Substitutions in a minibinder against a bacterial acyltransferase

The target is a bacterial acyltransferase.

Target sequence: MDIGWDVQISWKAHLDKSINPKGIHIGDGTHIVNGAMILAHDACRRLKTNTYIGKDCLIGARSIILPGVTIGDSSIVAAGAVVSKDVPPNSLVAGNPARIVKTGIILKKAKIIKAGERVS

Starting binder sequence: QEYNALEVMEASDGKFYMLGQPDNDDEDDERLVIFEFLDDGGEVRELSDDEARAAMQDVAENTQDEASRAAAQAFLNQ

The predicted pose of the binder on its target:
Amino acid sequence: MDIGWDVQISWKAHLDKSINPKGIHIGDGTHIVNGAMILAHDACRRLKTNTYIGKDCLIGARSIILPGVTIGDSSIVAAGAVVSKDVPPNSLVAGNPARIVKTGIILKKAKIIKAGERVS
Amino acid sequence: QEYNALEVMEASDGKFYMLGQPDNDDEDDERLVIFEFLDDGGEVRELSDDEARAAMQDVAENTQDEASRAAAQAFLNQ
Repeated sequence: MDIGWDVQISWKAHLDKSINPKGIHIGDGTHIVNGAMILAHDACRRLKTNTYIGKDCLIGARSIILPGVTIGDSSIVAAGAVVSKDVPPNSLVAGNPARIVKTGIILKKAKIIKAGERVS
Repeated sequence: QEYNALEVMEASDGKFYMLGQPDNDDEDDERLVIFEFLDDGGEVRELSDDEARAAMQDVAENTQDEASRAAAQAFLNQ
């Protein structure tokens, strides 16, 4: 697996450690919450893929990142979301299937930036 | 004050809330707080205790998402 610096991964998260660990890529400062699943293989199509999660993301509890998806930097996957398509940077996605519900998200090491405070 | 972002939840009215916890070295204070996303994108504001309780009660009672219910219940049970 390709894991960046300052990554927080819940011990209850499921990464594709057995089938295609080389397909898992997680950028610096990202937080993977309990029960989240990050997949890099598609058993139905017998494919091993690369799944990319960017820097400074929050991957919500019990969410599922399907094989081959790229999550852009500073993005949030809401709790329970099922992500079947790439997520642009600075985006909040939610639902099953997940859709973009907000843009302009700013995170640093999965930390909240309050209104009127910006990291330049 | 920095906060660790622990979870983001969708409420039944289409609003989104973030569960946060103070990021400090002293583990005496594990108090959970709720942020609301502002309409102008990714900026958040911290809710008062009364606002947060009302919002999390609504999430806990009305969400179809078990992860969101668990996060709301964690706030309410503190």

All structures and outcomes here come from computed predictions of the interface, not from measurements.

1. The first mutant is E2→W + E7→V. In the starting binder, E2 forms a salt bridge with target K111, while E7, on the first strand, lies against target G60, A61 and A79 and hydrogen-bonds to the A61 backbone. With this pair, predicted binding ends up far worse, and the starting design remains the current lead. No reliable placement emerges, so blaming the loss of either glutamate's polar contact is only an inference.

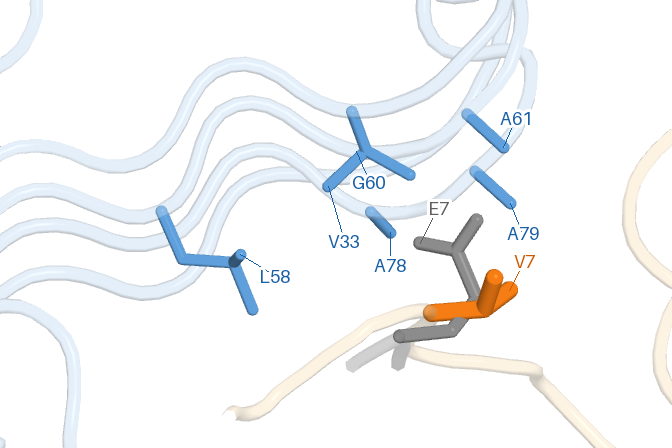
Binder E7→V near target G60, A61 and A79, with the old side chain gray, the new one orange and target residues blue. In every panel, a dashed line is a polar contact in that particular model; the description keeps to bonds found in a majority of the models.

2. In N4→A + E7→N + D65→N, binder E7 is replaced along with N4, which grazes target A110, K111 and I112, and D65, which grazes target A79 and G80. Modelled in complex, this mutant seems a stronger binder and becomes the current lead. N7 keeps the hydrogen bond to target A61, N65 adds one to the target A79 backbone, and the binder A5 backbone bonds to target H31. Short amides may suit these exposed backbone groups, though no substitution is tested alone.

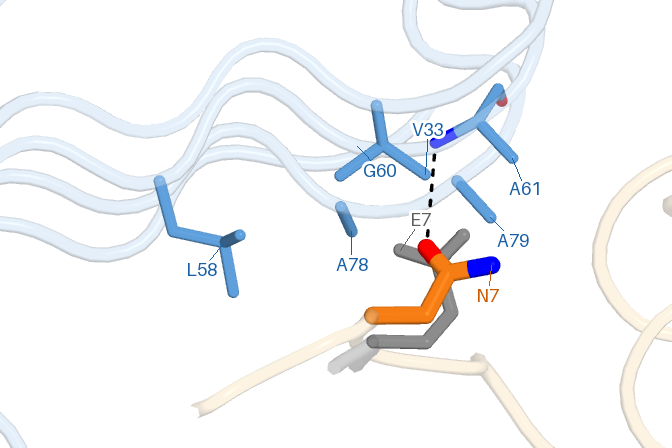
Binder E7→N beside target G60, A61 and A79.

3. A67→G + S68→A alters the second helix, where binder A67 rests on target R62 and A79, and S68 brushes A79. With both in place, predicted binding is about the same, and the current lead stays. G67 makes only light contact, while binder F35 gains packing against target I112. The alanine methyl at 67 seems dispensable in this combination.

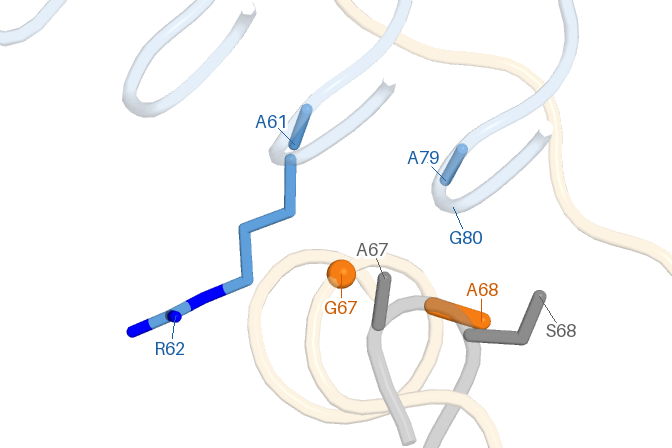
Binder A67→G + S68→A with target A61, R62, A79 and G80.

4. Y3→Q + N7→Y changes binder Y3, in slight contact with target I112, and N7, bonded to the target A61 backbone. The binder ends up binding far worse in the prediction, and the pair is dropped. The pose shifts: Q3 hydrogen-bonds to target H31, binder A5 loses its bond there, and Y7 leans on target A61 without bonding. A ring may be too bulky where a short polar group reaches the backbone.

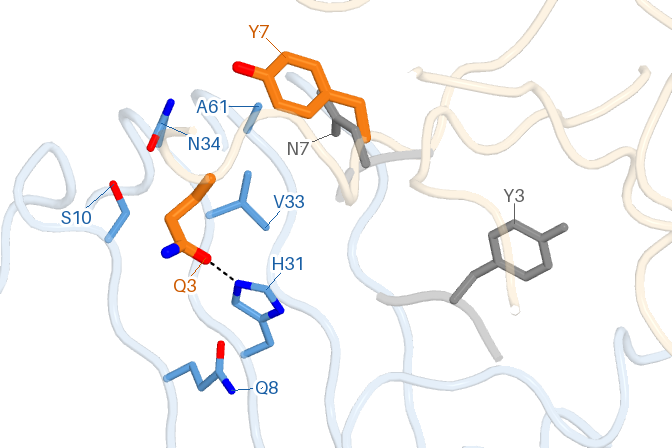
Binder Y3→Q + N7→Y near target H31 and A61, with the old binder laid onto the new pose.

5. A4→N + N7→D + A67→G involves binder A4, which has no stable contact, N7, bonded to target A61, and A67, against target R62 and A79. The modelled mutant seems no different as a binder and is not kept. D7 retains the backbone bond and adds packing on target G60, G67 loosens its contact, and binder E66 settles against target R62. Aspartate appears able to stand in for asparagine at 7.

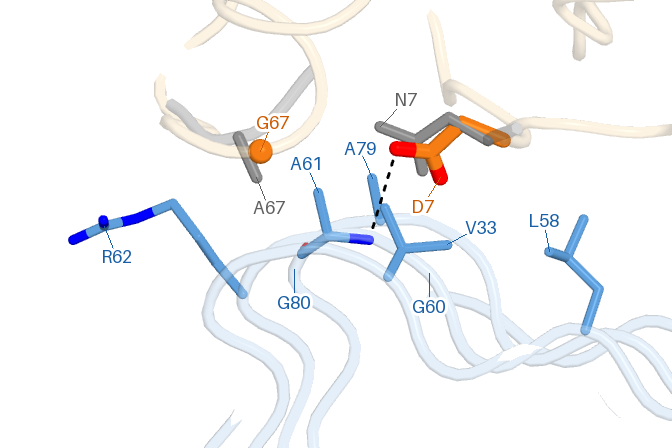
Binder N7→D + A67→G among target G60, A61, R62 and A79.

6. F37→Y + V44→Y affects two loop residues: binder F37 lies against target I76, K102 and I105, and V44 has no lasting contact. With the tyrosines in place, the binder is expected to bind far worse, so neither is retained. Y37 loses target I76 and Y44 only skims the surface, although binder D39 gains a salt bridge to target K102. An added hydroxyl or a second ring may fit this largely nonpolar patch poorly.

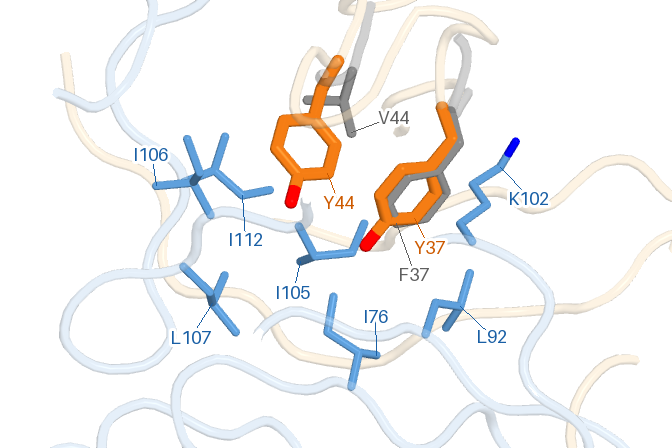
Binder F37→Y + V44→Y near target I76, K102, I105 and L107.

7. N65→D + A67→D replaces binder N65, bonded to the target A79 backbone, and A67, which touches target R62 and A79. Predicted binding ends up far worse, leaving the current lead unchanged. D67 forms a salt bridge with target R62, but D65 loses the hydrogen bond. Aspartate lacks asparagine's donor group, and neighbouring negative charges may cost more than the bridge returns.

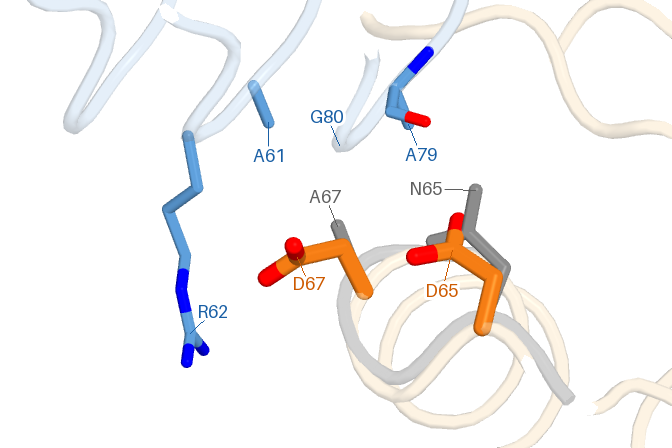
Binder N65→D + A67→D beside target R62, A79 and G80.

8. Next is V8→I + F16→V + G42→I. Binder V8 sits against target I76 and A78, F16 covers target L92, A94 and V101, and the V8 and G42 backbones pair with target A79 and G104, respectively. In the model this seems a far weaker binder, and it is set aside. No dependable pose is available to explain why, though removing the ring from a hydrophobic patch is one candidate.

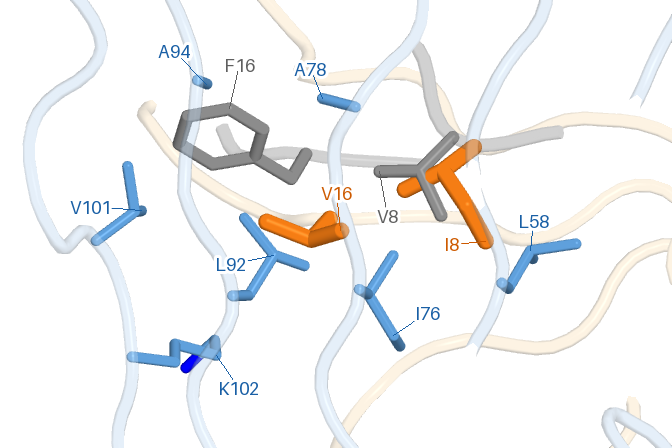
Binder V8→I + F16→V with target I76, A78, L92, A94 and V101.

9. F16→I + D23→L + A67→W changes binder F16, on that same patch, D23, without a persistent contact, and A67, beside target R62 and A79. With these in place, computed binding is far worse, and the current lead stands. The complex is too uncertain to yield contacts. Isoleucine may cover less than the ring, or tryptophan may crowd the helix contact.

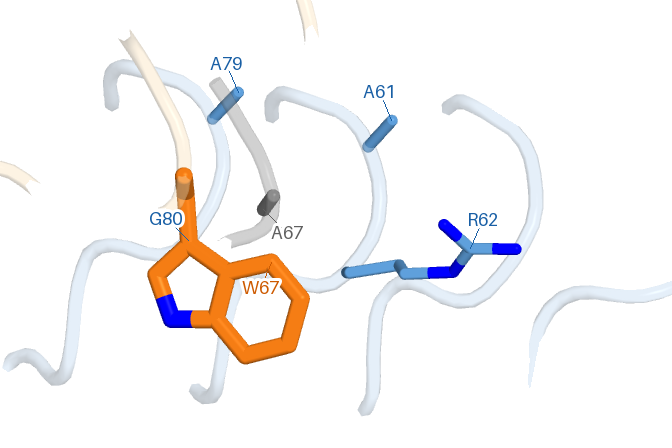
Binder A67→W near target A61, R62, A79 and G80.

10. In A4→N + N7→D + P22→V, binder N7 bonds to target A61, while neither A4 nor P22 has a settled contact. The binder ends up with better predicted binding and becomes the current lead. N4 hydrogen-bonds to target K111, D7 keeps the A61 bond, and binder Y3 and F35 gain packing on target I112. Mutant 5 shares the first two substitutions, so the difference points to valine suiting the second strand better than proline, to keeping binder A67, or to both.

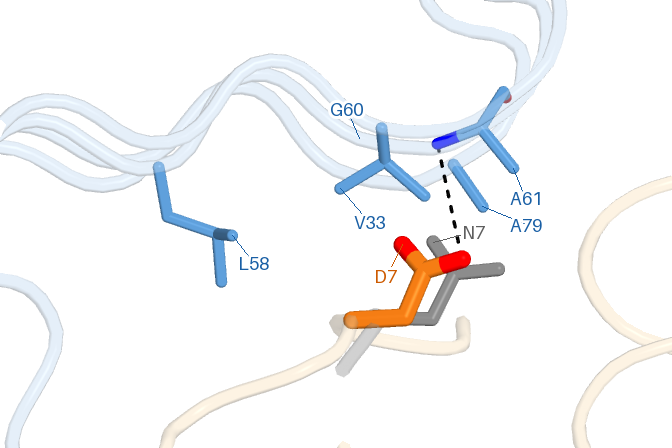
Binder N7→D beside target G60, A61 and A79.

11. E2→D + S68→A alters two glancing contacts, binder E2 with target K111 and S68 with target A79. Modelled with the target, the mutant seems a stronger binder and is carried forward as the current lead. D2 lies against target K111, and the binder Y3 backbone bonds to K111 instead of I112. Binder G14 gains a bond to target R118 and F37 gains contact with target I76, while N4 loses its K111 bond. The benefit may come from this wider resettling, and neither substitution can take sole credit.

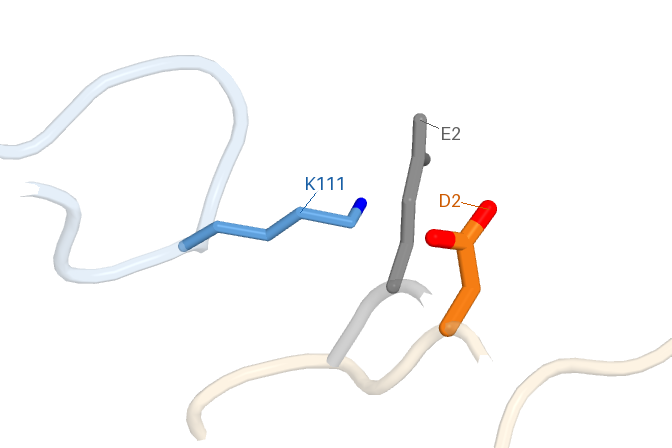
Binder E2→D next to target K111.

12. A5→F + F16→L + A67→E replaces binder A5, backbone-paired with target A110, F16, on target L92, A94 and V101, and A67, on target R62 and A79. With all three, the binder is expected to bind far worse, and they are discarded. F5 adds packing but loses the backbone pairing, and L16 no longer reaches target A94 or V101. These losses plausibly matter; as in mutant 7, a salt bridge from position 67 to target R62 does not rescue the design.

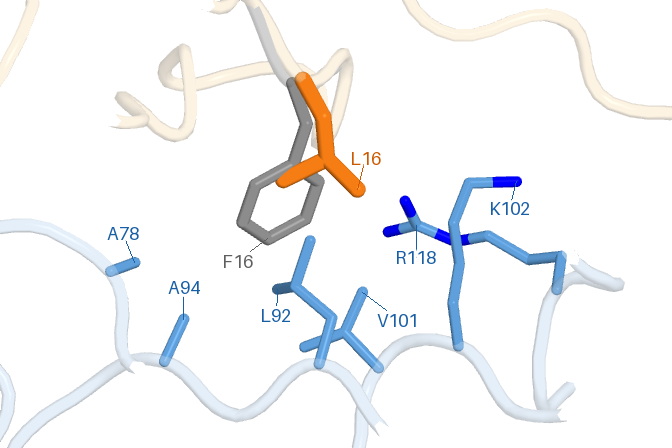
Binder F16→L among target L92, A94, V101 and K102.

13. L38→Y + G42→Y falls in a binder loop, where the L38 backbone bonds to target K102 and the G42 backbone to target A115. Predicted binding ends up far worse, and the current lead is kept. Both bonds disappear, Y42 rests on target G104 and I105, and binder D2 and Y3 lose contacts with target K111. The loop may need glycine's conformational freedom to present its backbone.

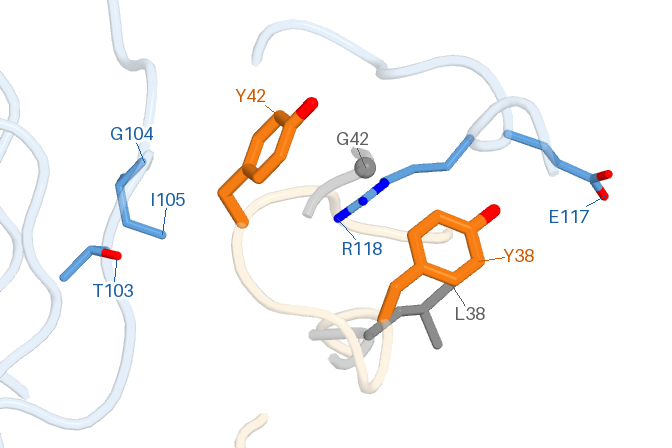
Binder L38→Y + G42→Y near target G104, I105 and R118, with the old binder laid onto the new pose.

14. N4→Y + A5→L + N65→R changes binder N4, lightly touching target A110 and K111, and A5 and N65, bonded to the backbones of target A110 and A79, respectively. The modelled mutant appears a far weaker binder and is not adopted. L5 keeps its backbone bond and reaches target L58, I76, L107 and I112, but the binder moves, and R65 trades the A79 bond for contact with target G95. The extra bulk may displace the binder from a better arrangement.

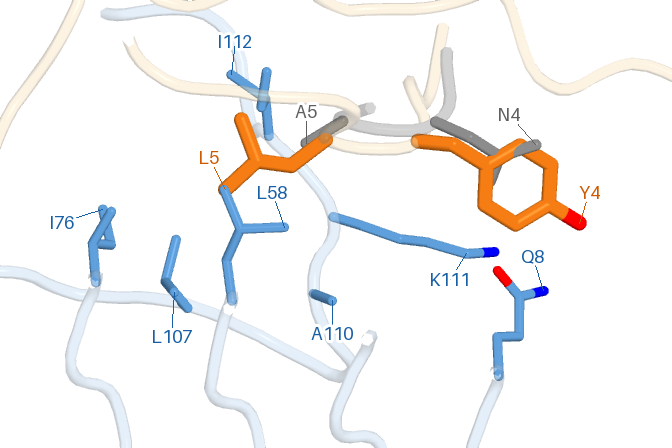
Binder N4→Y + A5→L with target L58, I76, L107, K111 and I112.

15. V8→M + G41→Y + G42→Q involves binder V8, against target I76 and A78, and G41 and G42, backbone-paired with target G116 and A115. With these in place, computed binding is far worse, and the current lead stays. M8 preserves valine's contacts, but both loop pairings vanish, the pose changes, and binder A5 loses its bond to target A110. Replacing the glycines seems the likelier cause.

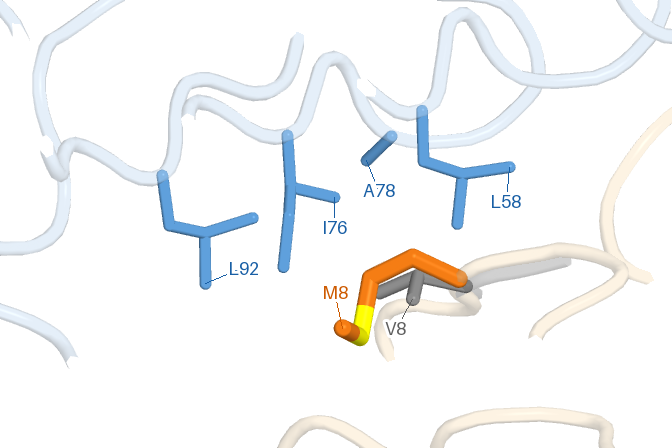
Binder V8→M near target L58, I76, A78 and L92.

16. Y3→E + N4→E + D39→Y replaces binder Y3, hydrogen-bonded to target K111 and I112, N4, grazing target A110 and K111, and D39, salt-bridged to target K102 and R118. The binder ends up with far worse predicted binding, and the substitutions are dropped. E3 forms a salt bridge with target K114 and E4 bonds to target Q8, but Y39 offers only a backbone bond to target K102. The new polar contacts apparently fail to replace the old ones.

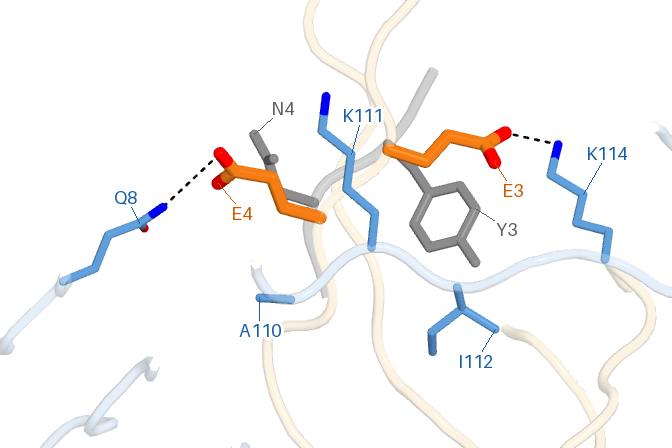
Binder Y3→E + N4→E beside target Q8, K111, I112 and K114.

The best design is mutant 11, which has a confidently modelled interface and is predicted to bind far better than the start. Its net changes are E2→D + E7→D + P22→V + D65→N + S68→A.

Final binder sequence: QDYNALDVMEASDGKFYMLGQVDNDDEDDERLVIFEFLDDGGEVRELSDDEARAAMQDVAENTQNEAARAAAQAFLNQ

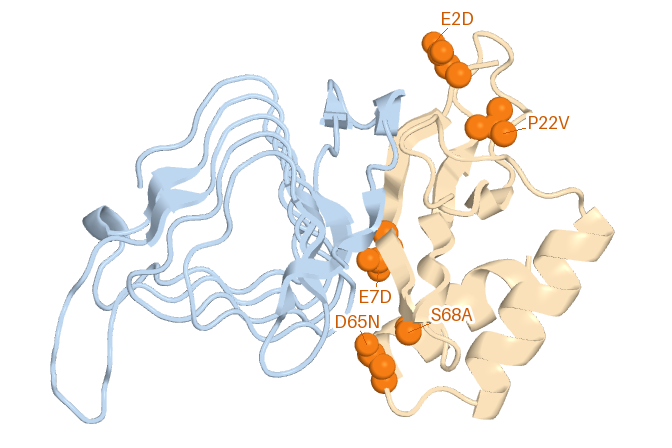
The whole final complex, with the target pale blue, the binder pale orange and side chains that differ from the start as orange spheres.

The predictions favor a binder whose first strand pairs with the target backbone, through a small A5 at target A110 and V8 at target A79. They favor nonpolar packing from binder V8 on target I76 and A78, F16 on target L92, A94 and V101, and M18, F37 and V44 around target I112. Short polar side chains suit the exposed backbone: aspartate or asparagine at binder 7 for target A61, and asparagine at 65 for target A79. Binder D2 and Y3 attend to target K111, D39 pairs with target K102 and R118, and glycines at 41 and 42 bond to the target backbone.

The predictions disfavor mutants that shrink binder F16, enlarge positions 5 or 67, put valine or tyrosine at 7, or replace the loop glycines. Each was tried only alongside other substitutions, so these warnings are inferences, but added packing or a new salt bridge repeatedly fails to offset lost backbone hydrogen bonds.